# Fitting an antibody to a mixed surface on XapR

A surface that interleaves acidic, basic and nonpolar side chains is awkward to bind: a group that suits one residue may clash with its neighbor. This site on the xanthosine operon regulatory protein XapR, from Pseudomonadota, presents that problem to an antibody Fv. All structures here are computed, and every verdict on binding comes from a prediction rather than a measurement.

Target: MERTHRIDLKLLRYFLAVAEELHFGRAAARLNMSQPPLSIHIKDLEQQLGTLLFVRHSRSVALTHAGKILMEESRRLLSSANQALARVEQIGGVRRDG

Starting Fv: VH: EVQLVESGGGLIQPGGSLRLSCAASGLTLNIYHMHWVRQAPGKGLEWVSVLHYDGSTNYADSVKGRFTISRNNSKNTLYLQMNSLRAEDTAIYYCARHVVLGLDSWGQGTLVTVSS VL: DIQMTQSPSSVSASVGDRVTITCRASQGIDNRLAWYQQKPGKAPQLLIYAASNLESGVPPRFSGSGSGTDFTLTITSLQPEDFASYYCQQVGSDGTITFGGGTKVEIK

Modelled complex:
Amino acid sequence: MERTHRIDLKLLRYFLAVAEELHFGRAAARLNMSQPPLSIHIKDLEQQLGTLLFVRHSRSVALTHAGKILMEESRRLLSSANQALARVEQIGGVRRDG
Amino acid sequence: EVQLVESGGGLIQPGGSLRLSCAASGLTLNIYHMHWVRQAPGKGLEWVSVLHYDGSTNYADSVKGRFTISRNNSKNTLYLQMNSLRAEDTAIYYCARHVVLGLDSWGQGTLVTVSS
Amino acid sequence: DIQMTQSPSSVSASVGDRVTITCRASQGIDNRLAWYQQKPGKAPQLLIYAASNLESGVPPRFSGSGSGTDFTLTITSLQPEDFASYYCQQVGSDGTITFGGGTKVEIK
């Protein structure tokens, strides 16, 4: 089956929260959501990419090599999106810093 | 290969100002949280400041209001502007990259000496 | 404001010994703890992040354990190159950092 994925900026934010916290419960709290839907979203992302992003042991979470790559690429994509939106807001006359 | 190279340290009198630079190679600086950490001669490590990848900042209470962390993305360089320097600011200043609950890459440090 | 209490401040040990260094947080920090090695005249190097995850290239004789407030770094067979100072470090969700006071490990 040919791999088709849709990069949802929301999924990347979910992934980044888990990657930065290395703890699903804290990541879910940071995102104002419960842990089970967050876990499902991460599993969906892993399935779409065809690779694990996290290694889980009983009480620890670590990034895989693929997970480290995605963390860097997600930050690039999100920064780029924010810069693009800021440029559009500048033309509309709305002042925003950042 | 990731490298962080600090510069701009030197001897300065109390009340003076210095700007430290941290030039990065092998990484794009603005996708990481970046820190300054200092170490007085013969003493332990003391955190100074963070610049998050999204541009927000935090500072240790001991430097708040006097130090400003910033970056220039086109030069891939992190800065620490230090104003109103005091003798207790004497230290080696390191820049460091924050990855996954740890500082995984450090520069070699630059010495700042504040004395009359 | 989170205080990190590290002990002992120094230890003398022989090659082959097991060395244990402890770090205590003034309040719960979950797994937000890292360990660093610093050799004289050099920058610190990350050994362990998220309390128990070994950084790439770090020998398996190093291990970290603990969660909440009490954390331990263990070196199971001390080697001559392990002579160094060791620091624990907590990081808050806001990116603020506190270091422990450090432990100097001297080879007898």

Numbering is sequential along each chain. Binder residues are marked VH or VL, and unmarked residues belong to XapR. Each candidate is built from and compared with the incumbent, the best design so far, which stays in place unless beaten.

## 1. VL R32K

Can lysine stand in for arginine in CDR-L1?

Result: The candidate ranks lower. VL R32 forms a salt bridge with E21 and lies against R26 despite their like charges. Lysine yields no reliable pose, suggesting that positive charge alone is insufficient.

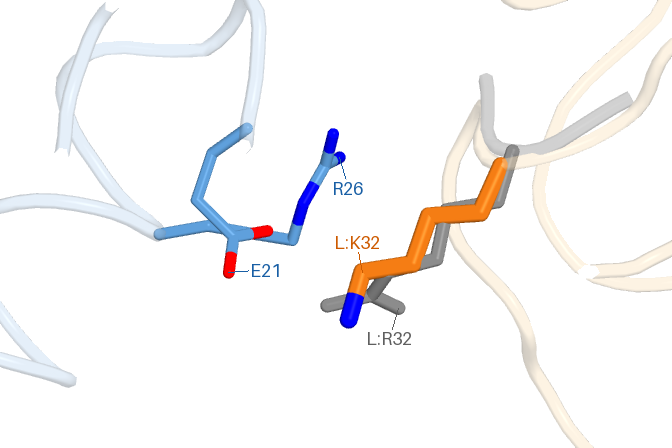
VL R32K near E21 and R26, with the old side chain gray, the new one orange and target residues blue. The close-ups each come from a single predicted structure, whose polar contacts are dashed; a bond that most other predictions lack is treated as absent in the text.

## 2. VH I31R + VL N53S

What follows from arginine in CDR-H1 and serine in CDR-L2?

Result: Predicted binding is far worse. VH I31 rests against E72, R75 and R76, while VL N53 hydrogen-bonds to the V61 backbone. The new arginine might repel the target's arginines, but the candidate's placement is too uncertain to assign blame.

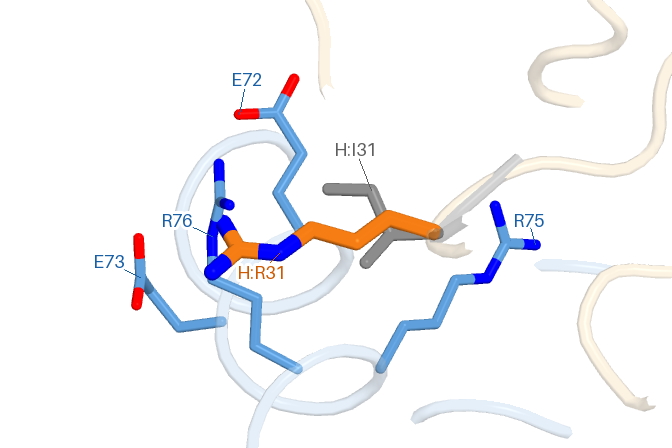
VH I31R, overlaid on the earlier pose, near E72, R75 and R76.

## 3. VH V100T

How does a hydroxyl fare in CDR-H3?

Result: The modelled interaction gets stronger, and VH T100 is carried forward. Valine touches L22 and M71, whereas the similarly shaped threonine keeps only L22 in this model. The contacts do not explain the gain.

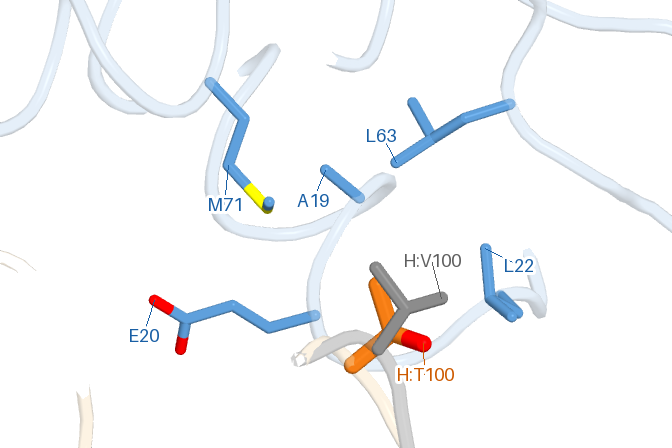
VH V100T near L22, L63 and M71.

## 4. VH V99F

What does an aromatic ring do one position earlier?

Result: This mutation is expected to help and joins the incumbent. Valine only grazes M71, while phenylalanine lies against both M71 and K68. The ring probably covers more of the methionine and the lysine's hydrocarbon stem.

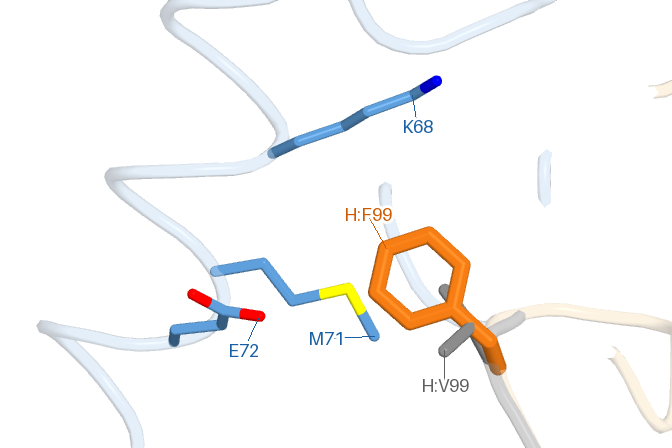
VH V99F near K68, M71 and E72.

## 5. VL N31L

Can leucine replace an amide in CDR-L1?

Result: The candidate is far inferior by the score. Asparagine hydrogen-bonds to R26 and the L22 backbone. Leucine can make neither bond and merely brushes R59, so this position appears to need a polar group.

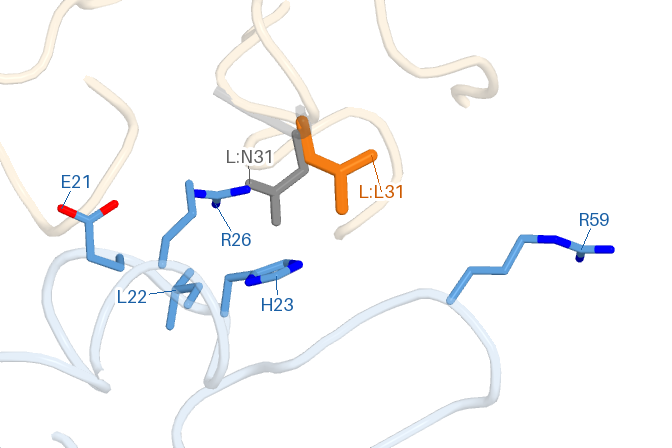
VL N31L near L22, R26 and R59.

## 6. VH I31L + VL S52L

What happens with leucines in CDR-H1 and CDR-L2?

Result: The pair ranks higher and becomes the incumbent. VH L31 preserves the contacts with E72, R75 and R76, including a backbone hydrogen bond to R75. VL L52 settles against R59 and S60, where serine scarcely reached S60. Elsewhere, VH F99 gains L63 and VH T28 loses a hydrogen bond to R76. Added packing may explain the gain, but neither mutation is tested alone.

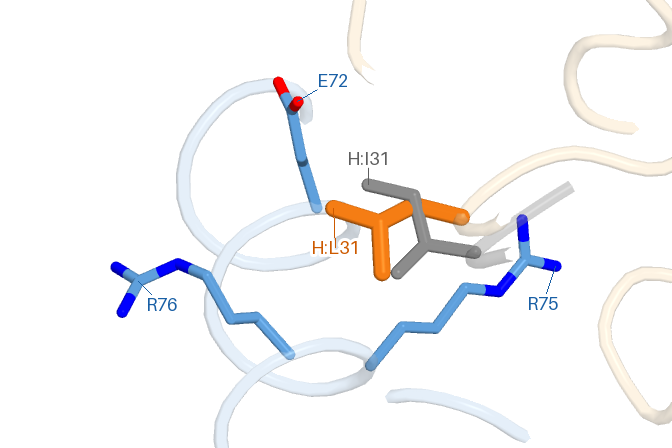
VH I31L near E72, R75 and R76.

## 7. VH L31T + VH G102A

How do threonine in CDR-H1 and alanine in CDR-H3 compare?

Result: The modelled interaction weakens. VH T31 gains a hydrogen bond to E72 but stops packing against R75, and VH Y53 loses its hydrogen bond to E20. Neither residue at VH 102 makes a lasting target contact, though alanine could alter the loop. Either mutation may be responsible.

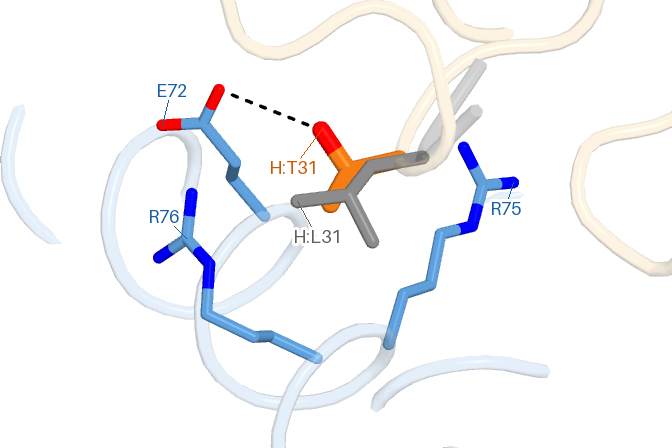
VH L31T near E72, R75 and R76.

## 8. VL Y49I + VL N53F

What comes of nonpolar residues in the framework and adjoining CDR-L2?

Result: The candidate is predicted to bind worse. VL I49 retains tyrosine's contact with L22. VL F53 spreads over H57, S60, V61 and A62 but gives up the hydrogen bond to V61. The links from VH Y53 to E20, VL R32 to E21 and VL L52 to R59 also disappear, plausibly outweighing the new packing.

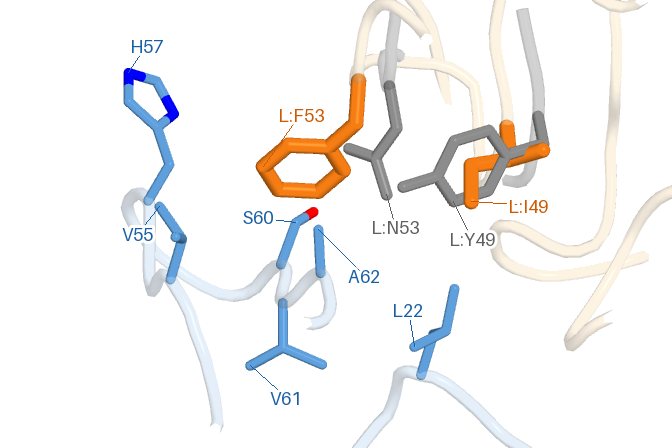
VL Y49I + VL N53F near L22, H57, S60, V61 and A62.

## 9. VH H98R

Does arginine near the base of CDR-H3 matter?

Result: The ranking is essentially unchanged, so histidine stays. Neither side chain engages the target consistently, which fits the neutral outcome.

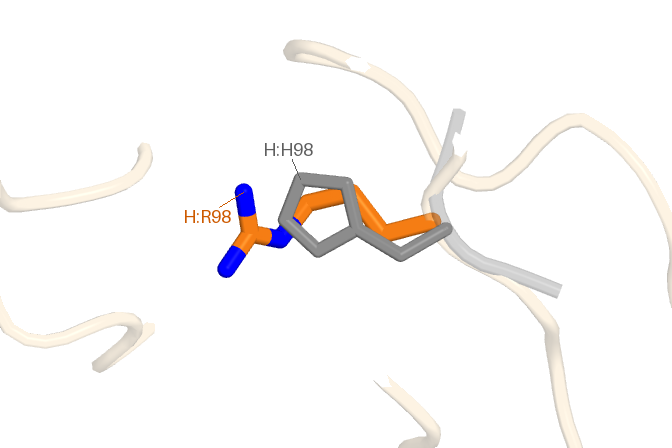
VH H98R, with no target residue close enough to draw.

## 10. VL R32F

Can a ring take this arginine's place?

Result: The candidate ranks far lower. Phenylalanine still meets R26 but cannot form the E21 salt bridge. VL N53 gains a hydrogen bond to S60, while VH F99 loses L63 and VH T100 loses the M71 contact it has in the incumbent. Since lysine also fares worse, arginine's combination of charge and a flat, hydrogen-bonding head probably matters.

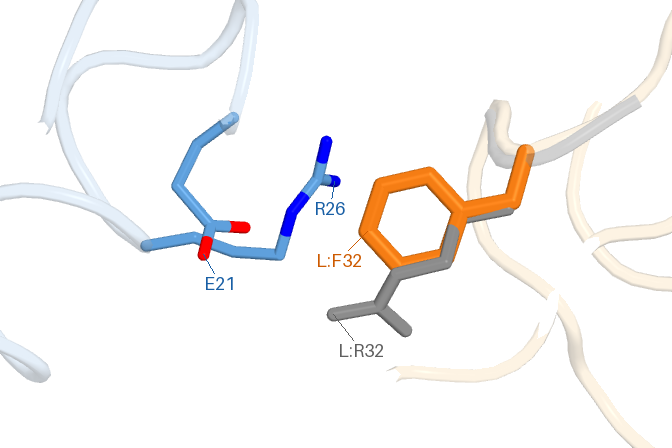
VL R32F near E21 and R26.

## 11. VH Y53H

How does a smaller ring perform in CDR-H2?

Result: The mutation is expected to hurt. Tyrosine hydrogen-bonds to E20 and leans on R75. Histidine makes only glancing contact with either, probably because it is shorter.

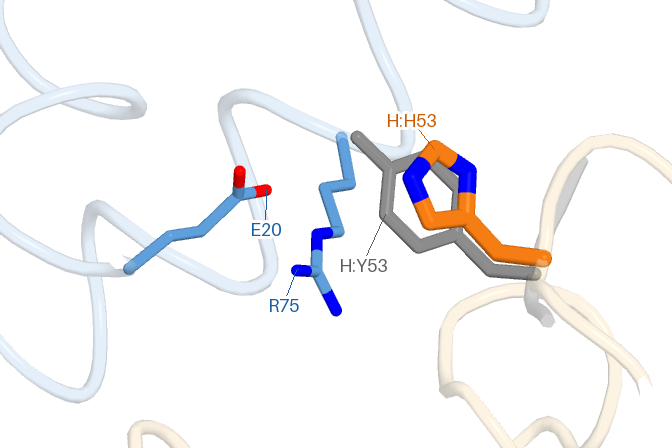
VH Y53H near E20 and R75.

## 12. VH Y32D

What does a negative charge do in CDR-H1?

Result: Predicted binding weakens. Aspartate trades tyrosine's packing and hydrogen bond with E72 for a salt bridge to R75, and VH F99 loses L63 while gaining E72. Placing an acid near E72 may offset the new attraction.

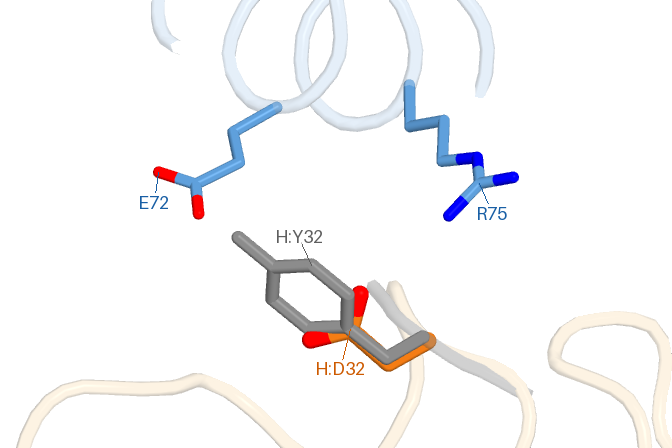
VH Y32D near E72 and R75.

## 13. VH T28Y + VH Y53E

What if CDR-H1 gains a tyrosine and CDR-H2 a glutamate?

Result: The pair is far inferior by the score. VH Y28 reaches R76, where threonine only skimmed E72. VH E53 loses both E20 and R75, and VH F99 loses L63. Repulsion from E20 is plausible, though the two mutations' effects cannot be separated.

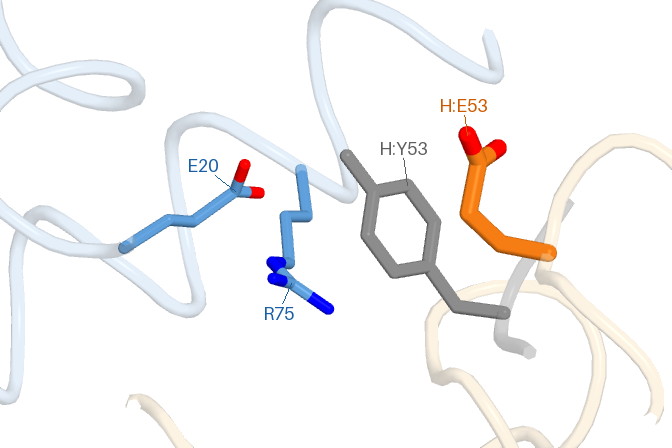
VH Y53E near E20 and R75.

## 14. VH Y53H + VH F99Y + VL N31F

How do these aromatic substitutions fare together?

Result: The candidate ranks far lower and has no trustworthy pose. VH Y53H already hurts alone, and VL F31 cannot supply asparagine's hydrogen bonds. The effect of VH Y99 at the L63, K68 and M71 patch remains unknown.

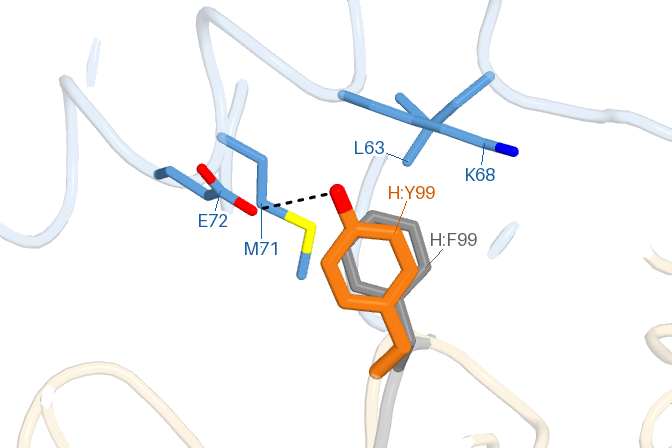
VH F99Y near L63, K68, M71 and E72.

## 15. VH Y53T

Can threonine provide tyrosine's hydroxyl?

Result: It is predicted to bind worse. Threonine holds on to neither E20 nor R75. As with histidine and glutamate, tyrosine's reach and broad face seem to be missed.

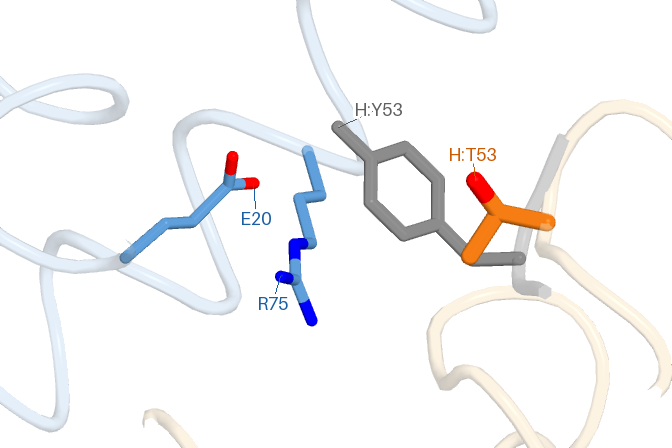
VH Y53T near E20 and R75.

## 16. VH F99V + VH T100I

What happens when bulk shifts along CDR-H3?

Result: The modelled interaction gets much weaker. VH V99 gives up L63 and K68 and hardly meets M71. VH I100 keeps L22 and swaps M71 for L63 and K68, while VL A50 gains L22. Candidate 4 suggests that losing the ring accounts for some of the drop.

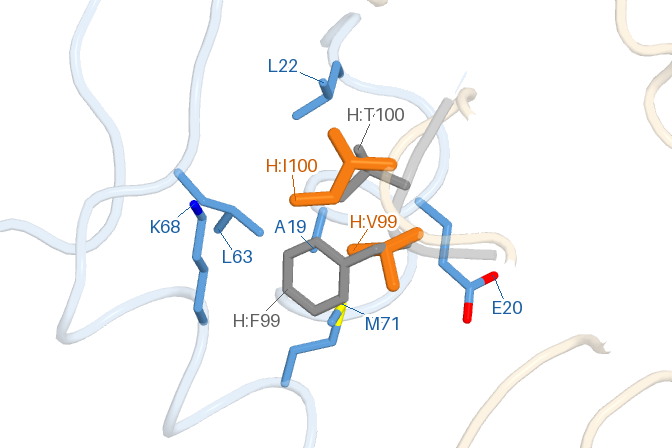
VH F99V + VH T100I near L22, L63, K68 and M71.

## 17. VH Y32N + VH H98R + VL D30T

What is the joint effect of mutating CDR-H1, CDR-H3 and CDR-L1?

Result: The candidate ranks higher and becomes the incumbent. VH N32 only brushes E72 and R75, VH R98 still lacks a stable target contact, and VL T30 rests on R26 without aspartate's salt bridge. Meanwhile, VH H33 gains hydrogen bonds to E20 and R75, VH Y53 loses its bond to E20, and VH F99 trades L63 for E72. This rearrangement may explain the gain, but no single mutation can be credited.

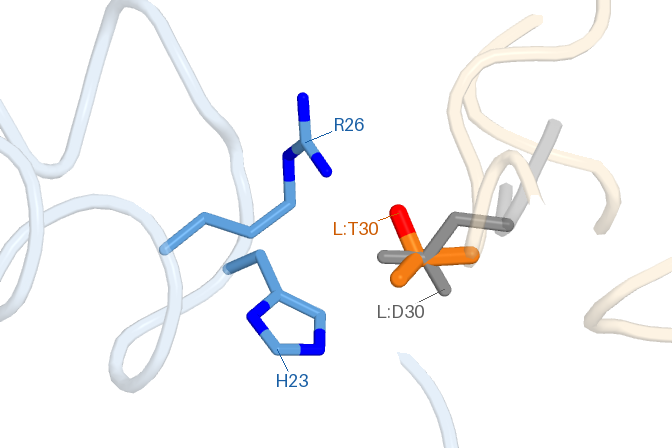
VL D30T near H23 and R26.

## The best design

Candidate 17 is best overall, ranking far above the start with a confidently predicted interface. It carries VH I31L + Y32N + H98R + V99F + V100T and VL D30T + S52L.

Final Fv: VH: EVQLVESGGGLIQPGGSLRLSCAASGLTLNLNHMHWVRQAPGKGLEWVSVLHYDGSTNYADSVKGRFTISRNNSKNTLYLQMNSLRAEDTAIYYCARRFTLGLDSWGQGTLVTVSS VL: DIQMTQSPSSVSASVGDRVTITCRASQGITNRLAWYQQKPGKAPQLLIYAALNLESGVPPRFSGSGSGTDFTLTITSLQPEDFASYYCQQVGSDGTITFGGGTKVEIK

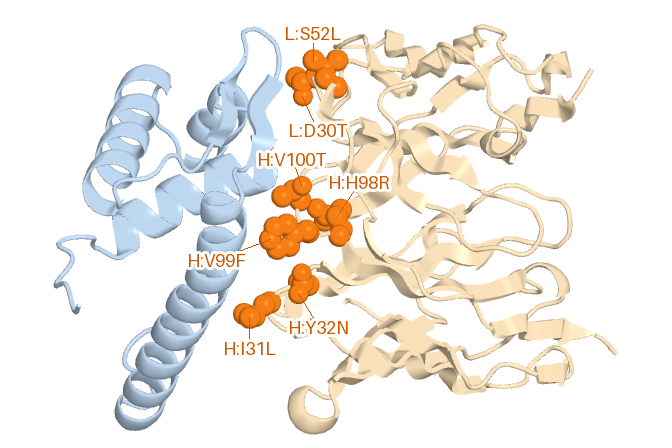
The final complex, with XapR pale blue, the Fv pale orange and side chains that differ from the start as orange spheres.

## What XapR wants from a binder

The predictions favor a phenylalanine at VH 99 against K68, M71 and E72, with threonine rather than valine at VH 100. L22 is surrounded by VH T100, VH L101, VL Y49 and VL A50. Leucines at VH 31 and VL 52, favored as a pair, cover R75 and R76, and R59 and S60, respectively.

The polar anchors to keep are VL R32 for E21 and VL N31 for the L22 backbone, with less direct support for VL N53 at the V61 backbone. VH 53 favors tyrosine against R75, while VH H33 links E20 and R75 in the final model.

The predictions argue against shrinking VH 53 or VH 99, replacing the polar anchors with nonpolar groups, or putting an acid at VH 32. On this mixed surface, a new salt bridge or extra packing can cost more than it is expected to gain.